User: What is the target?

Model: It is RutF, an NADH-FMN oxidoreductase of the flavin reductase family from Burkholderiales, possibly just one domain of it.

User: Here are the sequences.

Target: MKTALTSPGPVAAEPGTFESKEQTTQWRQAMAEFPSGLTIVTTMDNERPSGTTVSAFCSLSLRPRLLLVCLDLRSNTLKAINETGRFAVNILSAQAQPLALKFGVKEGDKFADVDYQVGDLGCPLLSDCCANIECHVHASYIEGDHAILIGKPALIRREPAHPALVYHRGAFNA

Starting nanobody: QVQLQESGGGLVQAGGSLRLSCAASGSIDNLHLVGWYRQAPGKQREFVAISGGDVTYYAGSVKGRFTISRDNAKNTVYLQMNSLEPEDTAVYYCNVDEDSDDYWGQGTQVTVSA

Computed backbone of the complex, before any changes:
Amino acid sequence: MKTALTSPGPVAAEPGTFESKEQTTQWRQAMAEFPSGLTIVTTMDNERPSGTTVSAFCSLSLRPRLLLVCLDLRSNTLKAINETGRFAVNILSAQAQPLALKFGVKEGDKFADVDYQVGDLGCPLLSDCCANIECHVHASYIEGDHAILIGKPALIRREPAHPALVYHRGAFNA
Amino acid sequence: QVQLQESGGGLVQAGGSLRLSCAASGSIDNLHLVGWYRQAPGKQREFVAISGGDVTYYAGSVKGRFTISRDNAKNTVYLQMNSLEPEDTAVYYCNVDEDSDDYWGQGTQVTVSA
């Protein structure tokens, strides 16, 4: 698989591109003004589930149907997806606030006591979601400190009765 | 670069309480995940508690006894530990997650005597 890498040429970074702590805080706070849903992106590598919380998700294309998610390059889930070639996007419902935090824990088995079904491609499809979208990796690009994963859906499951989890300014609005 | 300083550890008898503090050199806001982890001698470091915004999540072994909290105005994270047991003896580490970067303190020793 050919990874599309976009990097600056040999030109040295400008002072404004060496982000100060104040610039990073301003960026994070500005991005937080955009309310979003919240997802957990999952995959299954040789019967070992992996998952991480992702807010950087959107629909990309209708013809063909494509979505994207952005994962940190240091993510163990991204490393697993690179091996499996598939992932699921689990769009969280309002009841799933504890699940969003659980996948942010640094140590331990994130999947202990997590209820999920296995999808057609083998990915974990988490309970307490508004939708689960299981994908083949269609393309992958590295930009800055994240990878953009383009997914081509193979299975779509909805629970329309579940109210969505909304994330805004670091807070969960059920 | 955020630096974290834990305090409040010490020796306490079983059934007692302790309050740990973690002072950060930089700002803490609702966008940070903050947490406590612990490591007993000869064991792997394990999760204790994590907080994001107003939502918290606890390890099963401490749920109901420990409470994580934060005071963003003071850039400080707390762990209130009640009904302490000898099995809670460990070095306790504070963690602050800022997107791609994790920050850890040096740890504070908690010893619970029978």

Where is the site?

Model: It spans the target's helical stretches around Arg28 and Leu101, and loops containing Arg74, Val105 to Glu107, and Arg169 to Phe172. Numbering is sequential along each chain, not an antibody scheme. All structures and binding changes here are computed, and none is confirmed by measurement.

User: What do Asp54Asn and Tyr57Leu do in CDR2?

Model: They are predicted to strengthen binding, so this mutant becomes the working design. Asp54 has no steady contact, whereas Asn54 rests against target Ala171 and hydrogen-bonds to the Phe172 backbone. Leu57 stays against target Leu101 and Lys102, giving up tyrosine's Val105 contact and hydrogen bond to Lys102. The new backbone bond may outweigh those losses, but neither swap is tested alone.

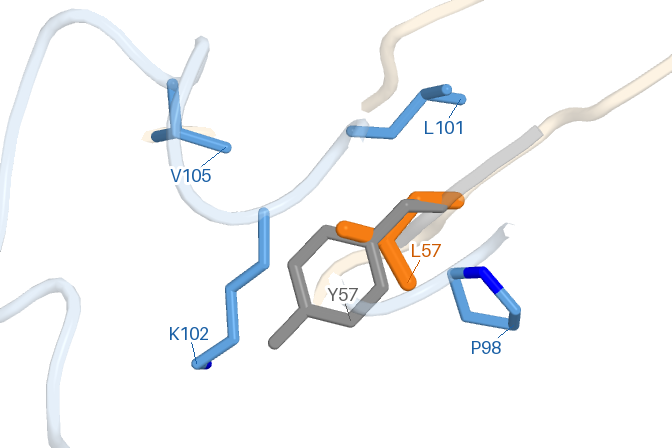
Tyr57Leu near target Pro98, Leu101, Lys102 and Val105, with the old side chain gray, the new orange and target residues blue. These views use one predicted model apiece and draw its polar contacts as dashes; the discussion ignores those that don't recur across predictions.

User: And Thr56Ser in CDR2 with Ser100Asn in CDR3?

Model: Predicted binding is stronger, and both swaps join the working design. Position 56 only grazes target Leu101 either way. Ser100 brushes target Asp72 and Arg74, while Asn100 makes a backbone hydrogen bond to Arg74. That may help, though any side-chain role would be indirect.

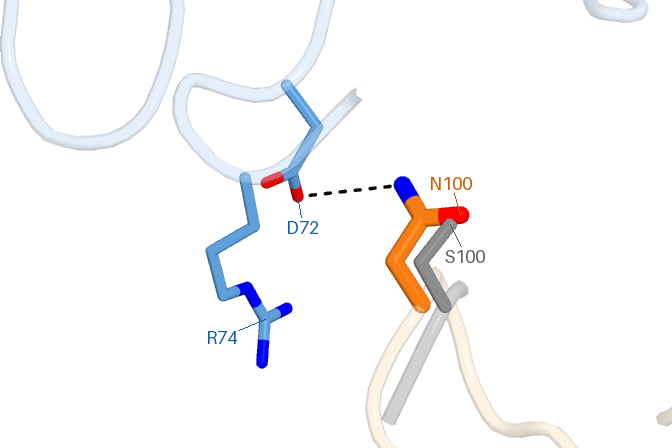
Ser100Asn beside target Asp72 and Arg74.

User: What about Gly53His and Asn54Lys in CDR2?

Model: This mutant is a much poorer predicted binder and is dropped. His53 lies against target Gly170 and Ala171, where glycine hardly reaches, but Lys54 loses asparagine's hold on Ala171 and Phe172. A long, charged side chain may suit this backbone edge badly, or histidine may distort the turn.

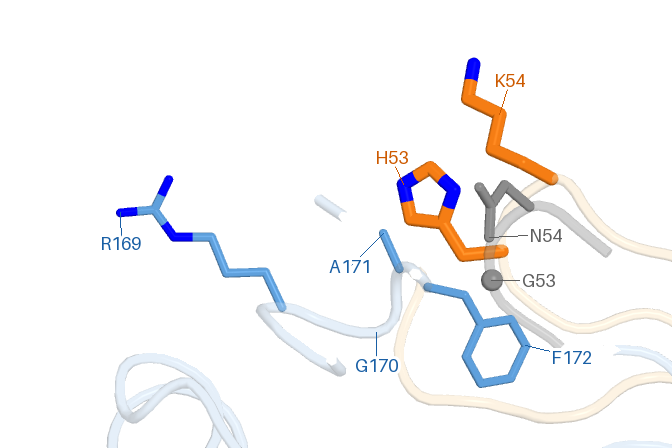
Gly53His and Asn54Lys beside target Arg169 through Phe172.

User: Asp29His in CDR1, with Asn100Ser in CDR3?

Model: The pair comes out behind in the prediction and is not kept. His29 only skims target Thr25 and Gln29, forfeiting aspartate's salt bridge to Arg28. Ser100 lacks the backbone bond to target Arg74, and binder Asp102 loses its salt bridge to target Lys106. Poorer charge pairing is a plausible cause.

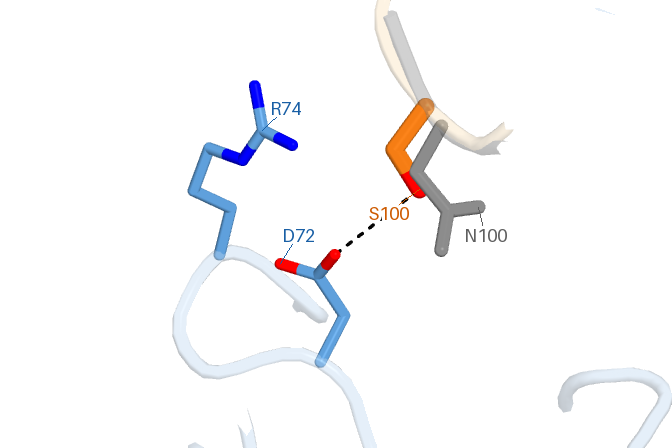
Asn100Ser beside target Asp72 and Arg74.

User: How does Gly52Asn fare in CDR2?

Model: It is predicted to be advantageous and enters the working design. Glycine leaves target Leu101, Gly170 and Phe172 almost untouched. Asparagine nestles against Leu101 and Phe172 and hydrogen-bonds to the Gly170 backbone, apparently filling a gap while supplying a polar partner. Binder Asp99 also gains a backbone bond to target Arg74.

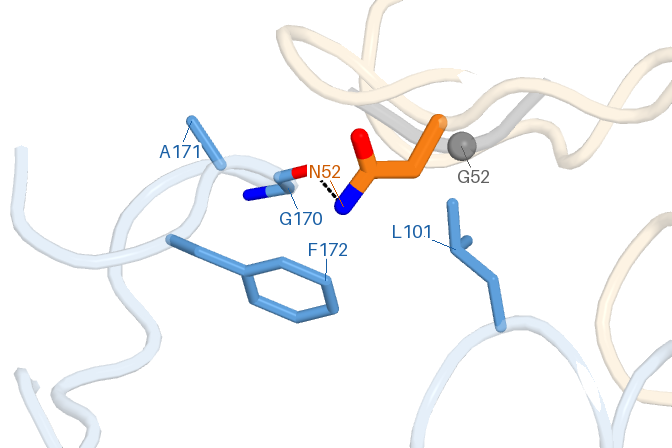
Gly52Asn among target Leu101, Gly170, Ala171 and Phe172.

User: What about Leu33Phe in CDR1 with Asn52Val in CDR2?

Model: Predicted binding is far weaker, so the working design stands. Phe33 keeps leucine's contact with target Gly104 and adds Lys106. Val52 retains target Phe172 but loses Leu101, and its side chain cannot hydrogen-bond to Gly170. Binder Leu31 also leaves target Arg28, Gln29 and Ala32, suggesting a CDR1 shift that new contacts elsewhere do not repay.

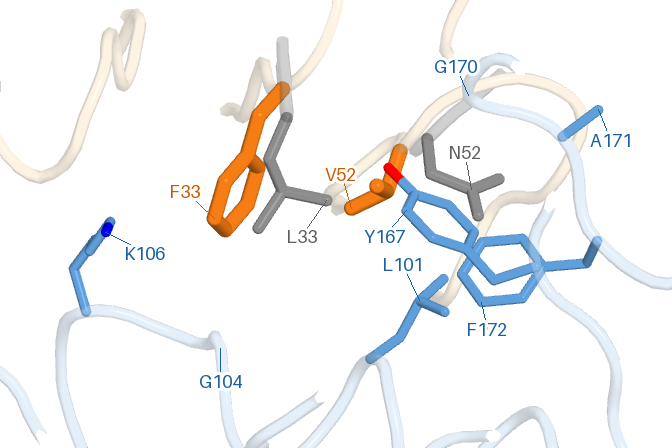
Asn52Val and Leu33Phe with target residues including Leu101, Gly104, Gly170 and Phe172.

User: And Asn52Arg alone?

Model: It is predicted to weaken binding, and Asn52 stays. Arginine lies along target Tyr167 and Phe172, but loses the Leu101 contact and the Gly170 bond. It can donate hydrogen bonds, so asparagine's advantage probably lies in placing its donor at the right distance.

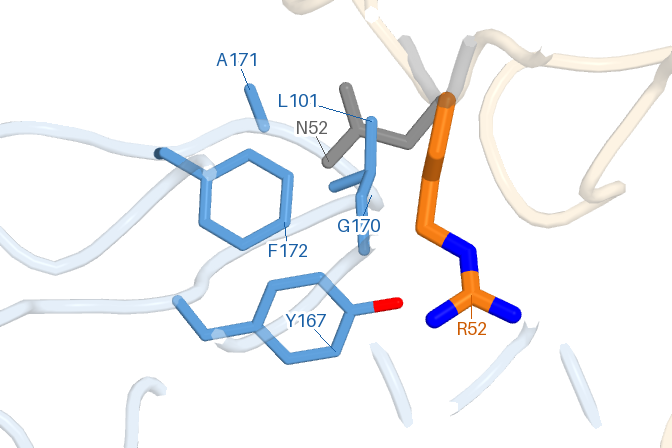
Asn52Arg near target Leu101, Tyr167, Gly170 and Phe172.

User: What does Leu31Ala do in CDR1?

Model: This swap is predicted to be severely damaging and is rejected. Leucine sits against target Arg28, Gln29, Ala32 and Arg169, with a backbone hydrogen bond to Arg28. Alanine loses all of this and merely grazes target Tyr167. A methyl group seems too small to anchor the loop.

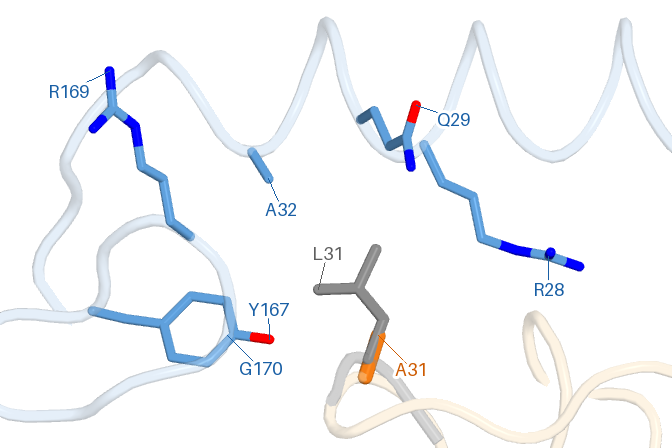
Leu31Ala with target residues including Arg28, Gln29, Ala32 and Arg169.

User: Leu31Val in CDR1, with Asp99Phe in CDR3?

Model: This is a poorer predicted binder, so neither swap is carried forward. The shorter Val31 touches only target Arg28. Phe99 still leans on that arginine, but lacks aspartate's salt bridge to it and the backbone bond to target Arg74. Lost reach and lost charge could both contribute.

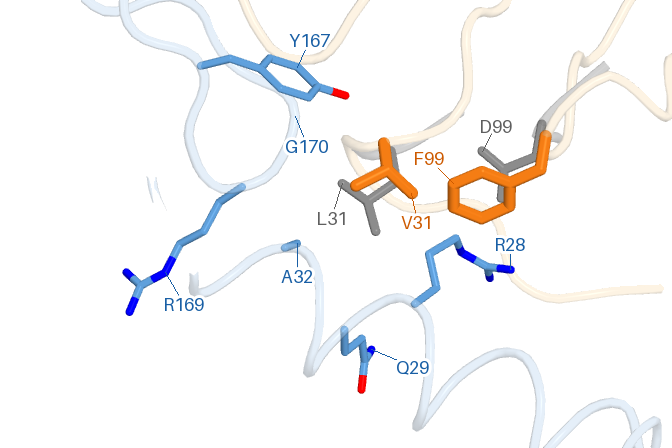
Leu31Val and Asp99Phe with target residues including Arg28, Gln29 and Ala32.

User: How about Leu33Arg in CDR1 and Asp97Ser in CDR3?

Model: They come out far behind in the prediction and are discarded. Arg33 adds a hydrogen bond to the target's Gly104 backbone and a contact with Val105. Ser97, however, loses aspartate's salt bridge to target Lys106, and framework residues Tyr37 and Phe47 let go of Lys106 and Val105, respectively. Adding positive charge while removing an acid probably disfavors this lysine-bearing loop.

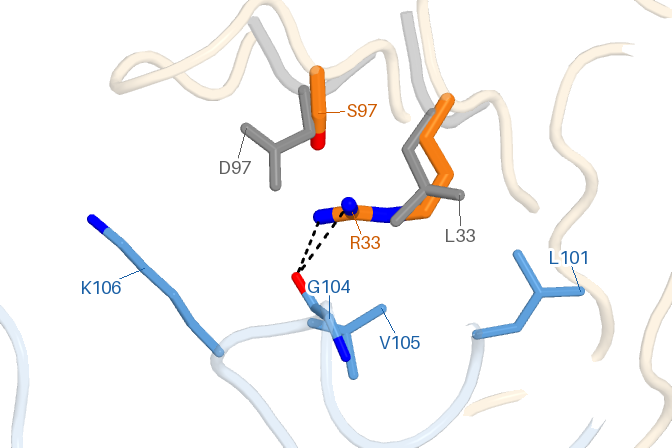
Leu33Arg and Asp97Ser near target Leu101, Gly104, Val105 and Lys106.

User: And Leu31Gln in CDR1 with Leu57Phe in CDR2?

Model: The pair is predicted to be tolerated, with binding about unchanged, and the working design keeps both leucines. Gln31 still touches target Arg28 and Ala32 and hydrogen-bonds to the Arg28 backbone, but loses Gln29 and Arg169. The larger Phe57 adds target Pro98 and Val105 to Leu101 and Lys102. Both swaps may be neutral, or a gain may offset a loss.

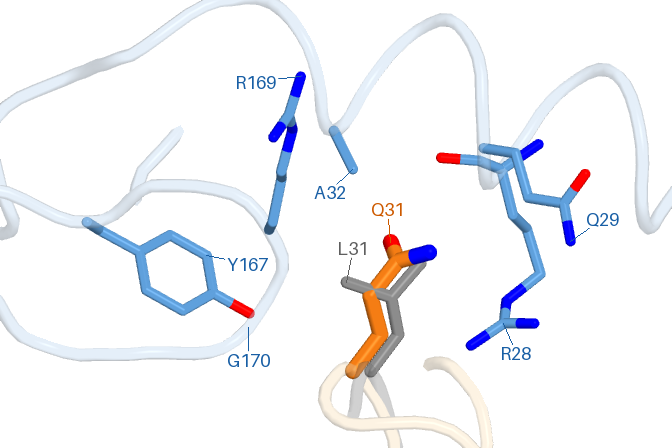
Leu31Gln with target residues including Arg28, Gln29, Ala32 and Arg169.

User: What about Asn54Ile in CDR2 with Asn100Ser in CDR3?

Model: Together they are predicted to weaken binding greatly, and are set aside. Ile54 touches target Ala171 but loses the Phe172 backbone bond, and binder Asn52 loses its hold on target Gly170 and Phe172. Ser100 makes a backbone bond to target Arg74, which Asn100 by now only brushes, while binder Asp99 loses its own. The two CDR2 asparagines may support each other, though the swaps cannot be separated.

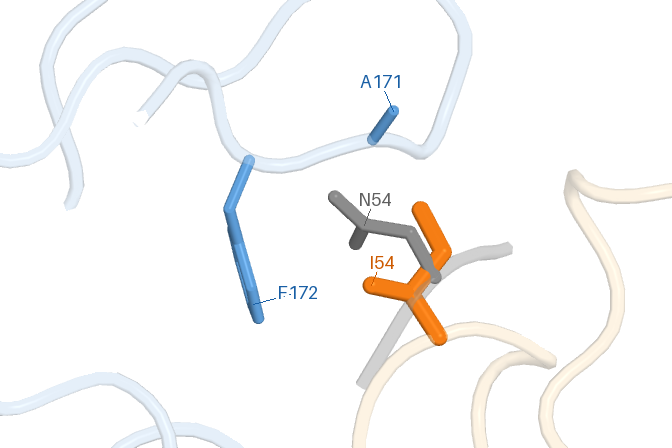
Asn54Ile beside target Ala171 and Phe172.

User: What happens with Leu31Met in CDR1?

Model: Predicted binding is much weaker, so Leu31 remains. Methionine holds none of leucine's contacts, and binder Asp99 and Asp101 lose their salt bridges to target Arg28 and Arg74, respectively. Hydrophobicity alone appears insufficient, though the contacts do not explain why so mild a swap disturbs so much.

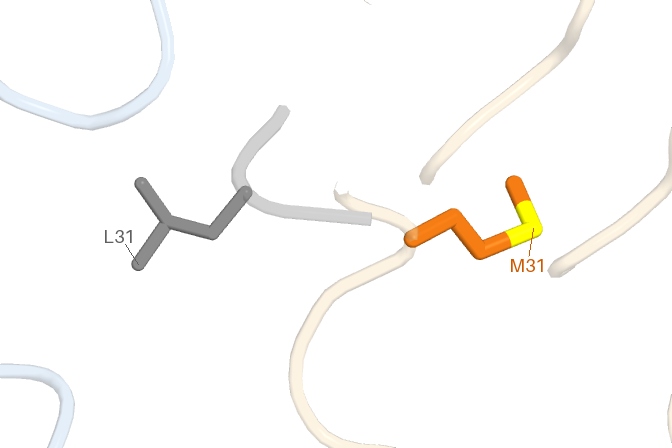
Leu31Met, with the old binder laid onto the new pose and no target residue close enough to draw.

User: Asn52Pro in CDR2, with Asp99Glu in CDR3?

Model: The prediction puts this mutant well behind, and it is not adopted. Pro52 touches target Leu101 and Phe172 but has no donor for Gly170. Glu99 stays against target Arg28, yet loses the salt bridge and the backbone bond to Arg74. The right charge may need the right length too.

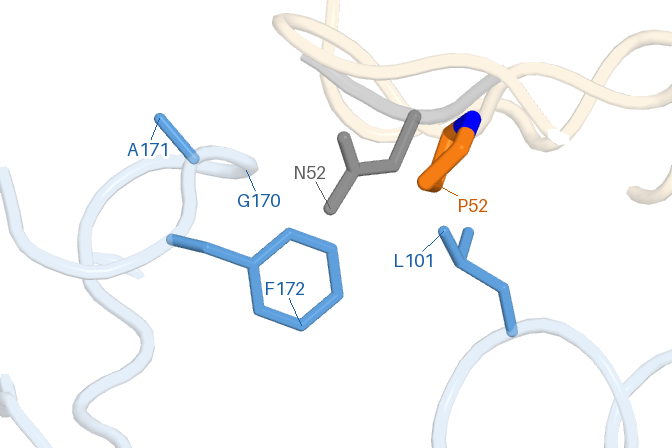
Asn52Pro among target Leu101, Gly170, Ala171 and Phe172.

User: And Ile50Leu in CDR2 with Asp102Thr in CDR3?

Model: These are predicted to be very damaging, leaving the working design unchanged. Leu50 keeps target Val105 but trades Gly104 for Leu101. Neutral Thr102 gives up the salt bridge to target Lys106, and binder Tyr37 and Phe47 again detach from Lys106 and Val105. This echoes the mutant containing Asp97Ser, suggesting that both acids help secure that loop.

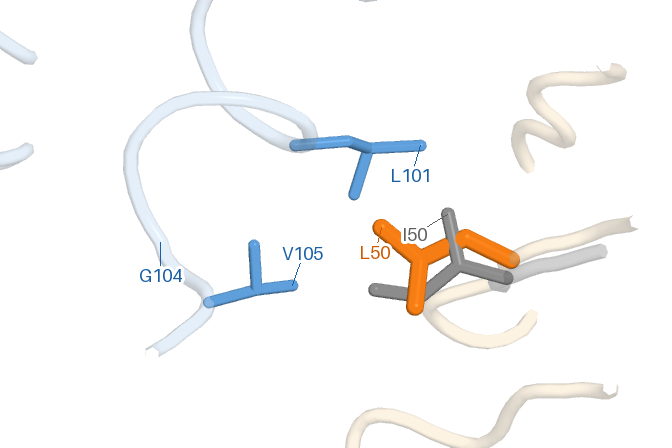
Ile50Leu near target Leu101, Gly104 and Val105.

User: Which design is best overall?

Model: The one carrying Gly52Asn, Asp54Asn, Thr56Ser, Tyr57Leu and Ser100Asn. It is a far better predicted binder than the start, with a confidently modelled interface.

Final nanobody: QVQLQESGGGLVQAGGSLRLSCAASGSIDNLHLVGWYRQAPGKQREFVAISNGNVSLYAGSVKGRFTISRDNAKNTVYLQMNSLEPEDTAVYYCNVDEDNDDYWGQGTQVTVSA

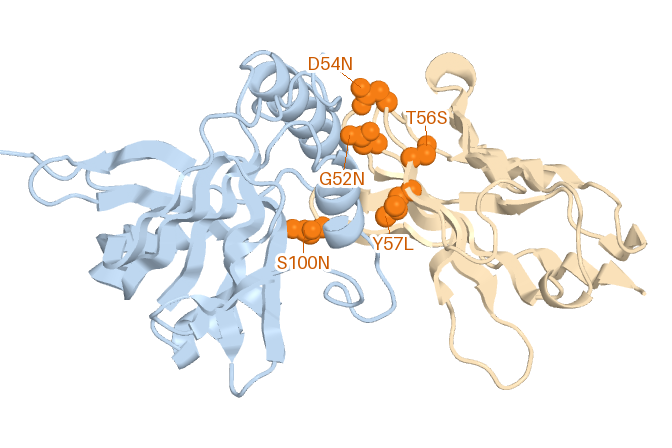
The whole final complex, with the target pale blue, the binder pale orange and side chains that differ from the start as orange spheres.

User: So what does this target want from a binder?

Model: The predictions favor compact hydrogen-bonding side chains, Asn52 and Asn54, facing the target's backbone at Gly170 and Phe172. They favor Leu31 against the target's Arg28 helix, with glutamine a possible alternative seen only alongside Phe57. Nonpolar binder residues at 47, 50, 55 and 57 cover the patch around target Leu101 and Val105.

Acids suit the target's basic residues: binder Asp97 and Asp102 meet Lys106, Glu98 and Asp99 meet Arg28, and Asp101 meets Arg74. Framework Tyr37 and Trp104 also hold target Lys106, and Arg45 pairs with target Glu107.

On the binder, the clearest swaps to avoid are alanine or methionine at 31 and arginine at 52. Paired swaps also argue against removing the hydrogen-bonding groups at 52 and 54, or altering the aspartates at 29, 97, 99 and 102. New contacts do not appear to make up for losing these anchors.